Q: How does this 93-residue minibinder sit on its target, a DUF3575 domain-containing protein from Flavobacteriaceae?

Target: MRKMYLTTIALFAIGFMVKAQENVIKVNPLALAFGTMEIGYERVLNQKQSFQVDLGYTTFSTGGSKYSGFGIGAQYRFYIQEGKHAPEGWFLAPVANYSSSKADNFKTTVLVAGGVGGYQWNWNPITLDLYGGPAFYSVKSDDTAFSYGFDGLGVRVGFSLGFAF

Starting binder: MSADYLLGKQPGKVTVKRKDKDGNPVTVTFTVTVKQAPIGAEVKIEIKAPPDDDDDDEAVAAIKAAEAKVSSPFAPLPQLLLVALKKLKDKLQ

Structure prediction before any mutation:
């Protein structure tokens, strides 16, 4: 029994080590210039698939009020270009994003779900990522005396500069 | 970074809790339209309540006149909406 679970752990570790794994850490320098820090991490799962998580934080002041917000997003990428492997080439990806922002006690939550297509260049180790596609948006906002909501369609576009390792 | 752009006009609802002349709490609900300009990151919230006698006419008139507009290049949509909705909330006081 002890030998059996040691063998299982070893096979799991070998399987994990055999995968072609590549990591990409990404930022958007344009967003940074406007007071928004966005960091993305893409993990290659195999030659044609990857998973990405994005974190965003913003803070700014306008009209005497301070605004701050947090967002988390995810994508699952299918790299579809023949002759190239993740994380490089044409891809299609379902995407989702959750963000919550506030000013004083007034809070707004946005949910995004959609599908994008795009291209990622990889000039080892520098990457450039550009994508776009349709998305559905659900917005809710409230405080003690005020609430607001809508659901709608839109277009999501993405842009980032990254470092592959 | 992702930037999000709404397609066309997006209908929504605004609910405001108020007090009537007697101090009793009431809830007023309005239909609103959210528009985003095709160039730049601009959100405009327009309130279009149908004429209706079941609400306080003074409150309806004040809300119908309310408009919130905010623009910023490359700003994320949640932030634009927060600013626009905060402006609208402040005008309704």
């Amino acid at each position: 029994m002890r030998k059996m679970y040691l063998t299982t752990i070893a096979l799991f570790a070998i399987g994990f080590m055999v995968k072609a794994q590549e990591n990409v850490i990404k930022v958007n320098p344009l967003a940074l210039a406007f007071g928004t820090m966005e960091i993305g991490y893409e993990r290659v799962l195999n030659q044609k698939q990857s998973f990405q998580v994005d974190l965003g934080y913003t803070t700014f002041s306008t009209g005497g009020s301070k605004y701050s917000g947090f967002g988390i997003g995810a994508q699952y990428r299918f790299y579809i270009q023949e002759g190239k492997h993740a994380p490089e080439g044409w891809f299609l990806a379902p995407v989702a994003n959750y963000s919550s922002s506030k000013a004083d006690n007034f809070k707004t939550t946005v949910l995004v779900a959609g599908g994008v297509g795009g291209y990622q260049w990889n000039w080892n180790p520098i990457t450039l990522d550009l994508y776009g596609g349709p998305a559905f948006y659900s917005v809710k906002s409230d405080d003690t005396a005020f609430s607001y909501g809508f659901d709608g369609l839109g277009v999501r576009v993405g842009f980032s500069l990254g470092f592959a390792f | 970074m992702s930037a999000d752009y709404l397609l066309g006009k997006q209908p929504g609802k605004v609910t405001v809790k108020r007090k009537d002349k007697d101090g009793n709490p009431v809830t007023v609900t309005f239909t609103v339209t959210v528009k985003q300009a095709p160039i730049g990151a601009e959100v405009k919230i327009e309130i279009k309540a149908p004429p209706d006698d079941d609400d306080d006419d003074e409150a309806v008139a004040a809300i119908k006149a309310a408009e919130a507009k905010v623009s910023s290049p490359f700003a994320p949509l949640p932030q634009l909406l927060l600013v626009a909705l905060k402006k609208l909330k402040d005008k309704l006081q």

A: Two binder strands pair with target strands through backbone hydrogen bonds, while a binder helix lies across the target sheet, against aromatics such as F60, Y67 and F106. All structures and binding effects here are computed, not measured. Residues belong to the binder unless marked as the target's, and each trial is compared with the baseline, the best design so far.

Q: What do P11L, T15S and K17R do?

A: They are predicted to be neutral, so the baseline stays. Positions 15 and 17 still pair with target S147 and A145 through the backbone, which different side chains can accommodate.

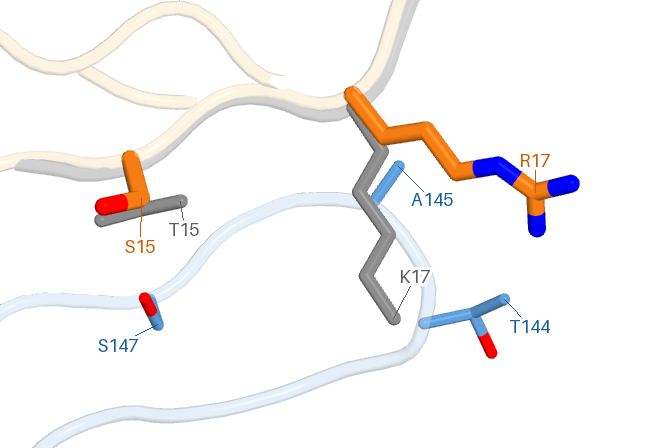
K17R and T15S by target T144, A145 and S147, with old side chains gray, new ones orange and target residues blue. Dashes in these pictures mark polar contacts in a single prediction; the text follows the consensus of the predictions, so the two can differ.

Q: And L77A, L82M and V83L, in the helix?

A: That trial is computed to be unfavorable. A77 loses leucine's contact with target Y137, and M82 misses target F106, while L83 keeps valine's partners. Thinner packing may explain it.

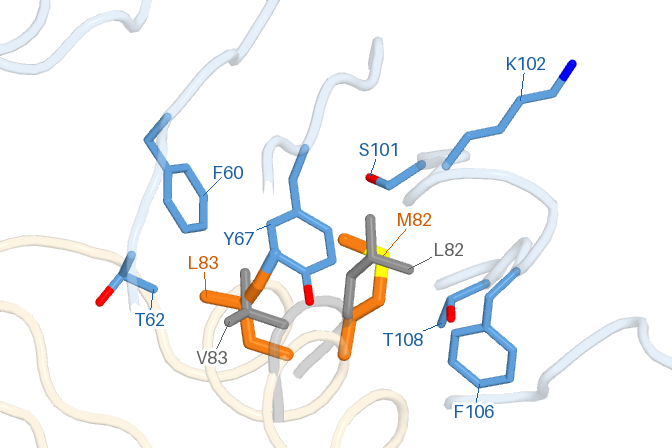
L82M and V83L among target F60, Y67, F106 and T108.

Q: What about Y5K with L85E?

A: A large predicted loss, with no reliable placement of the binder. Y5 pairs with the backbone of target V155, and L85 rests against target F106 and Y148, where burying a charge would plausibly be costly.

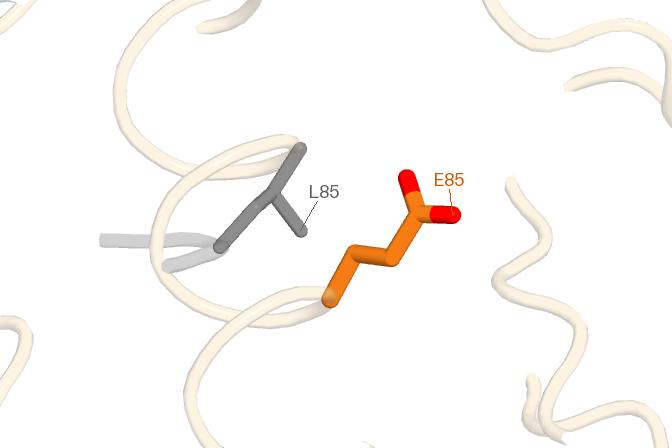
L85E, with the old binder laid onto the new pose.

Q: How do Q10K, V32A and S72L fare?

A: They give a predicted gain and join the baseline. Unlike serine, L72 packs against target F34, as A75, P76 and Q79 now do. A32 still meets target Y148, while K10 loses glutamine's hydrogen bond to target L153. Covering target F34 may help, though no mutation is isolated.

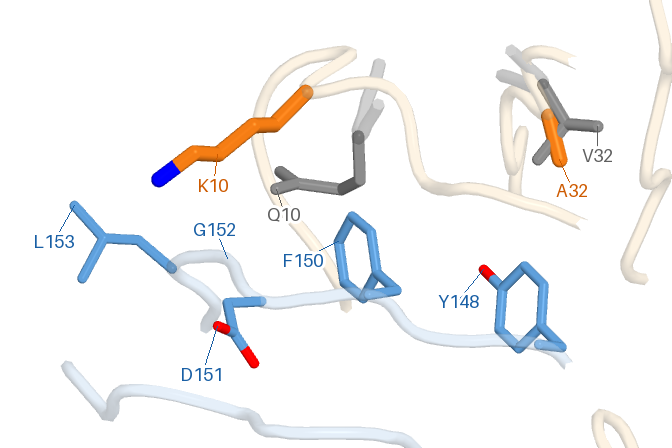
Q10K and V32A near target Y148, F150 and L153.

Q: What follows from S2D, K13D and L92H?

A: They are predicted to be strongly deleterious, leaving the pose uncertain. In the baseline, S2 hydrogen-bonds to target R156, K13 pairs with target G149, and L92 touches target F146. Which change matters is unclear.

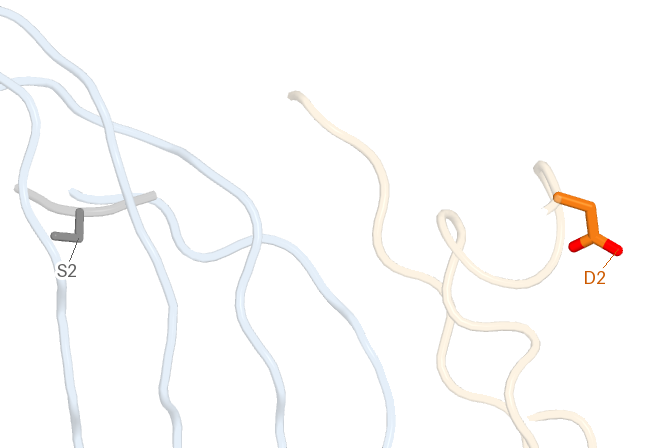
S2D, with the old binder superimposed on the new pose.

Q: And S2W, K13Q and V83I?

A: This is a large predicted loss. W2 reaches target L30 but gives up serine's hydrogen bond to target R156, suggesting a small polar residue fits better. Q13 keeps its backbone pairing, and I83 loses target T62.

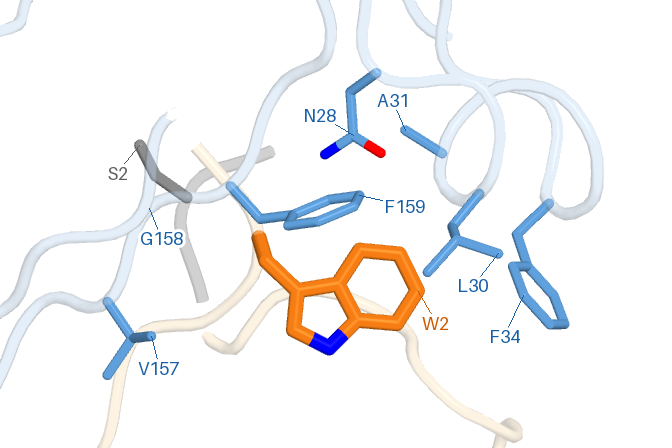
S2W near target N28, L30 and V157.

Q: What happens with D4F and L92Y?

A: The pair is computed to be highly unfavorable. F4 touches target V155 but cannot replace aspartate's salt bridge to target R156 or hydrogen bond to target Y137. Y92 only grazes target F146, where leucine packs.

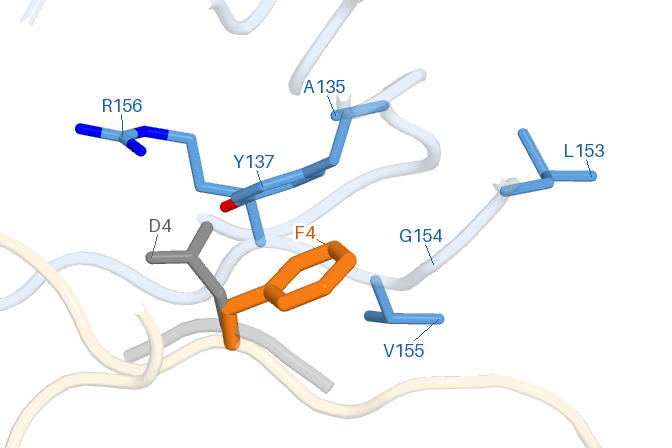
D4F beside target Y137, V155 and R156.

Q: How about L6F, K17R and L77A?

A: They are predicted to be deleterious. F6 keeps target Y137 and F150, R17 adds hydrogen bonds to the target backbone at D143 and T144, and position 77 has no stable contact either way. P78 loses target V110, but the contacts offer little explanation.

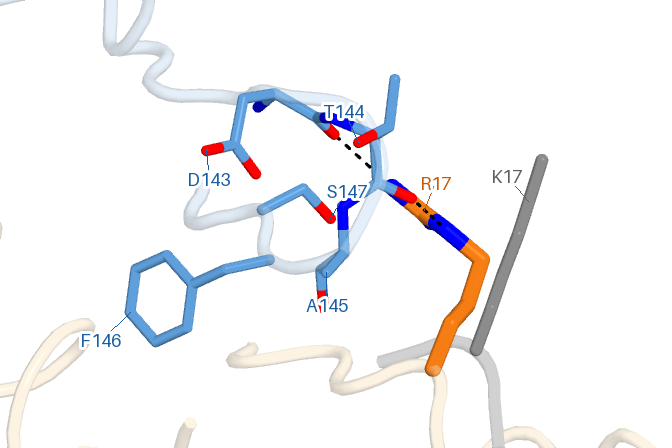
K17R alongside target D143, T144 and A145.

Q: What of Y5Q, K17Y and K86L?

A: The predicted loss is large, and no dependable pose emerges. Y5 and K17 belong to the paired strands, and K86 lies against target Y67, A103 and F106, so either region could be responsible.

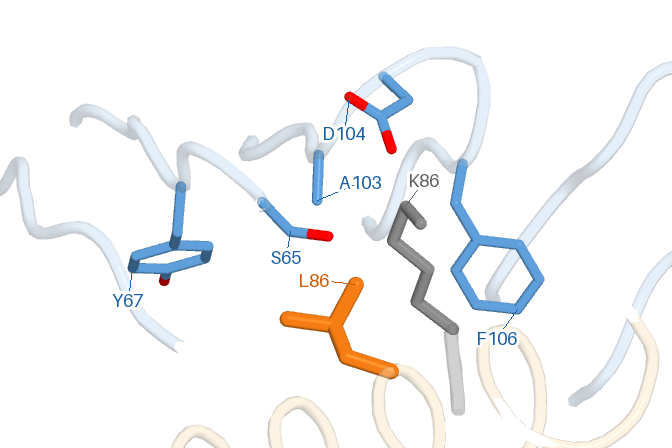
K86L near target Y67, A103 and F106.

Q: What do V14G and D53Q bring?

A: They are predicted to be beneficial and are carried forward. Glycine surrenders valine's packing against target F146 and Y148, but F30 now meets both rings, and the A32 backbone hydrogen-bonds to target Y148. Removing valine may let that neighboring strand settle closer. Position 53 makes no lasting contact.

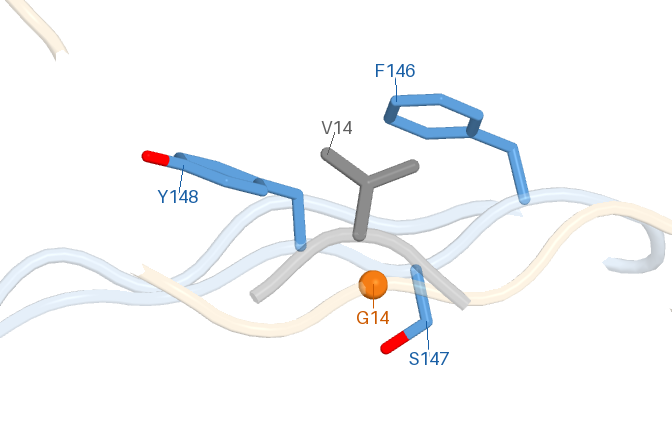
V14G beside target F146, S147 and Y148.

Q: And G12A, L81T and K89Y?

A: Together they are computed to be strongly unfavorable. A12 presses against target Y148 and F150, while K13 loses its pairing with target G149. T81 loses target V139, and Y89 replaces the salt bridge to target D143 with a hydrogen bond. Each could contribute.

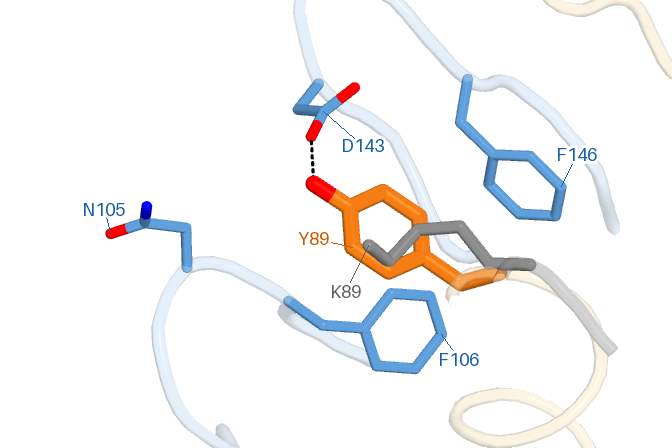
K89Y among target F106, D143 and F146.

Q: How do D4Y, T15R and K86A compare?

A: They amount to a predicted loss. Y4 touches target Y137 and R156 without aspartate's polar bonds, and A86 no longer reaches target S65, Y67 or A103. R15 keeps its pairing, so the other two seem likelier causes.

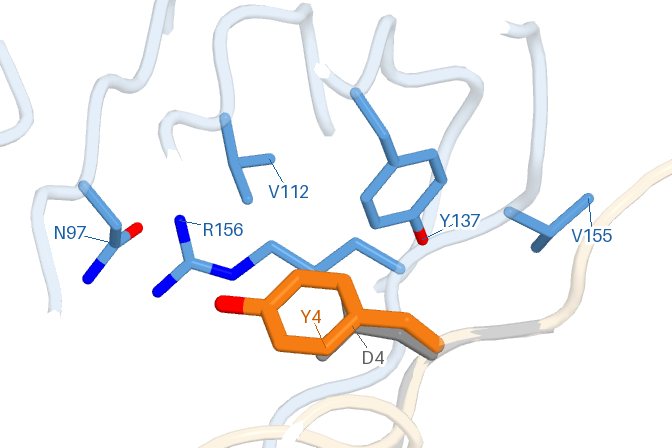
D4Y near target V112, Y137 and R156.

Q: What about L6K, P76K and K89I?

A: These are predicted to be highly deleterious. K76 trades packing against target F34 for a salt bridge to target E38, K6 leaves target Y137 and F150, and I89 cannot form the salt bridge to target D143. Charge seems poorly matched to those aromatic sites.

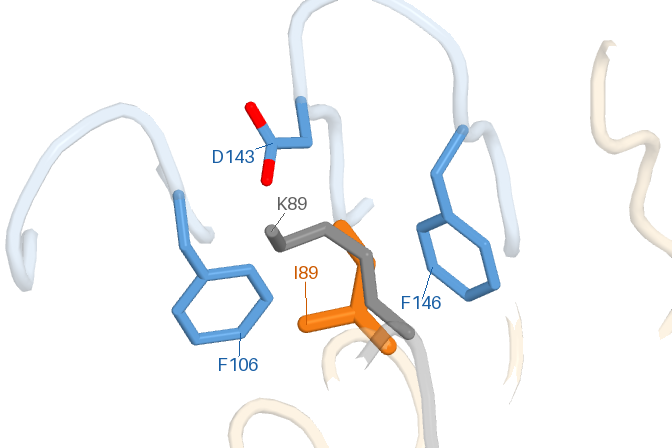
K89I beside target F106, D143 and F146.

Q: And G12F with Q79M?

A: Another large predicted loss. M79 gains target Y67 and S68 but loses target F34 and a hydrogen bond to target S101. With F12, as with A12, K13 unpairs from target G149, suggesting that a side chain here displaces the strand.

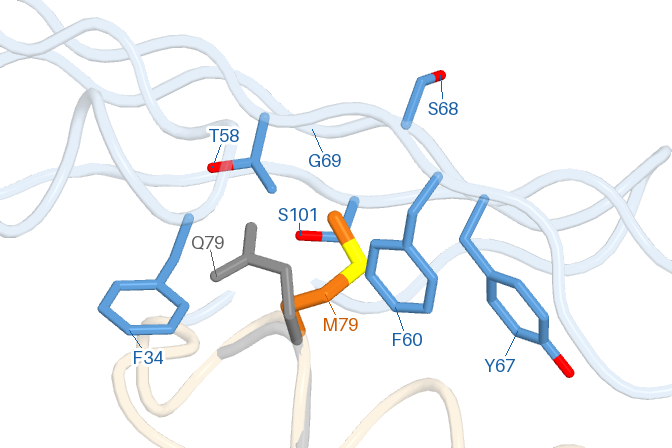
Q79M among target T58, F60, Y67 and S101.

Q: Do A3F and A41P change anything?

A: They are computed to make little difference. F3 preserves the backbone bond to target V157 without adding packing, and position 41 stays off the interface.

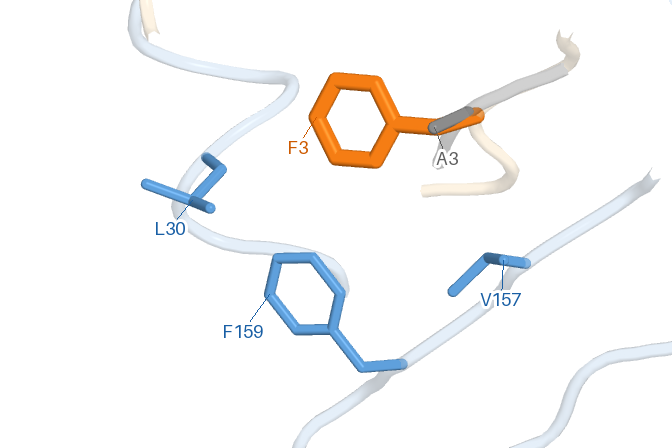
A3F near target L30, V157 and F159.

Q: What comes of I47V, E67K and L82A?

A: The trial is computed to be favorable and becomes the baseline. A82 keeps target Y67 and T108 but sheds target S101, K102 and F106, while K86 gains packing against target S65. A smaller residue might seat the helix better, though positions 47 and 67 could contribute without touching the target.

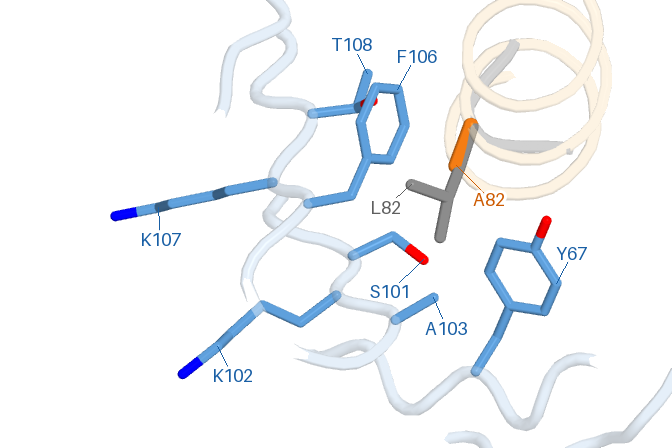
L82A among target Y67, S101, F106 and T108.

Q: How about D4S, A32K and V34T?

A: They bring a large predicted loss, and the binder's placement becomes unreliable. Serine lacks the charge that pairs with target R156, and the other mutations put polar groups where A32 and V34 meet target Y148. Either effect could matter.

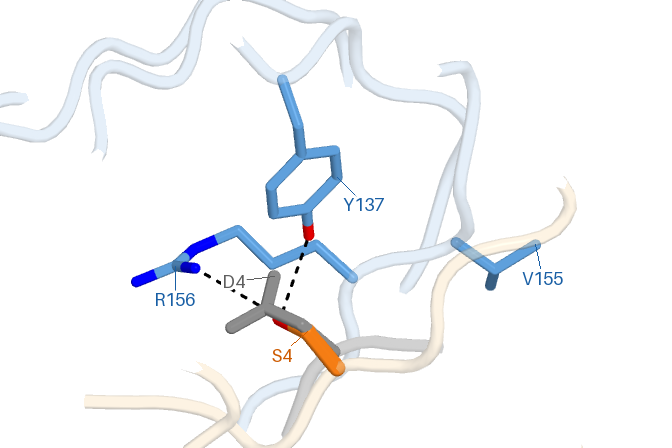
D4S by target Y137, V155 and R156.

Q: And T29E, V60L and K91A?

A: They are predicted to be neutral and are not kept. None of these positions holds a target contact before or after.

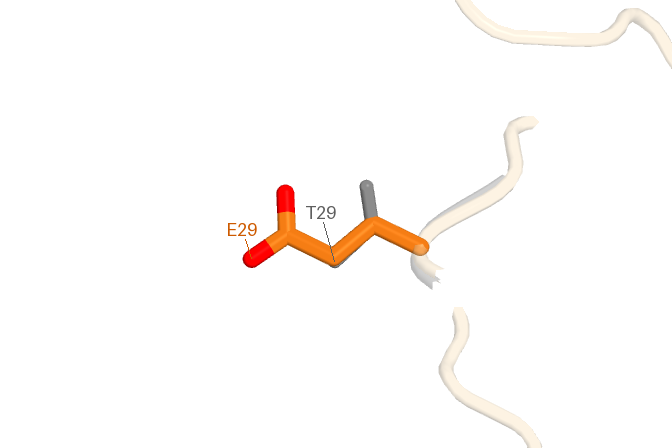
T29E, with no target residue near enough to draw.

Q: Which design comes out best overall?

A: The one carrying Q10K, V14G, V32A, I47V, D53Q, E67K, S72L and L82A. It shows a large predicted gain over the start, with a confidently modeled interface.

Final binder: MSADYLLGKKPGKGTVKRKDKDGNPVTVTFTATVKQAPIGAEVKIEVKAPPDQDDDDEAVAAIKAAKAKVSLPFAPLPQLLAVALKKLKDKLQ

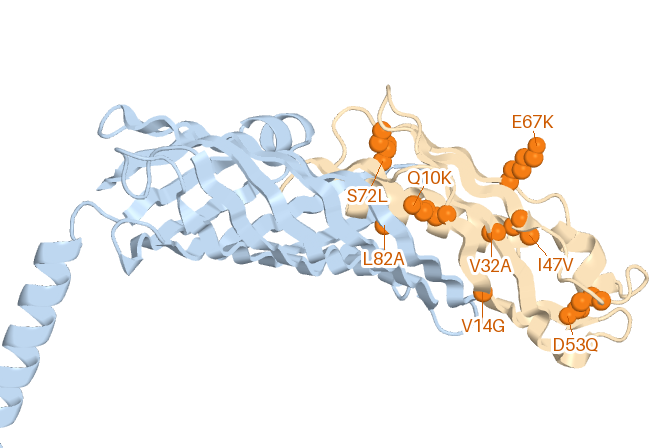
The final complex, with the target pale blue, the binder pale orange and changed side chains as orange spheres.

Q: What does this target want from a binder?

A: The predictions favor backbone pairing through positions 3, 5, 7, 13, 15 and 17, with glycine at 12 and 14. They also favor nonpolar cover for the target's aromatics: L6, F30, V34, L81 and L85 around target Y137, F146, Y148 and F150, and the loop before the helix against target F34. Alanine suffices at 82.

The favored polar anchors are a small S2 and an acidic D4 by target R156, Q79 near target T58, a long K86 by target S65 and Y67, and a basic K89 by target D143. The predictions argue against removing those anchors, replacing Y5, enlarging G12 or putting charges at the nonpolar positions. Because the mutations come in groups, each single-position preference remains an inference.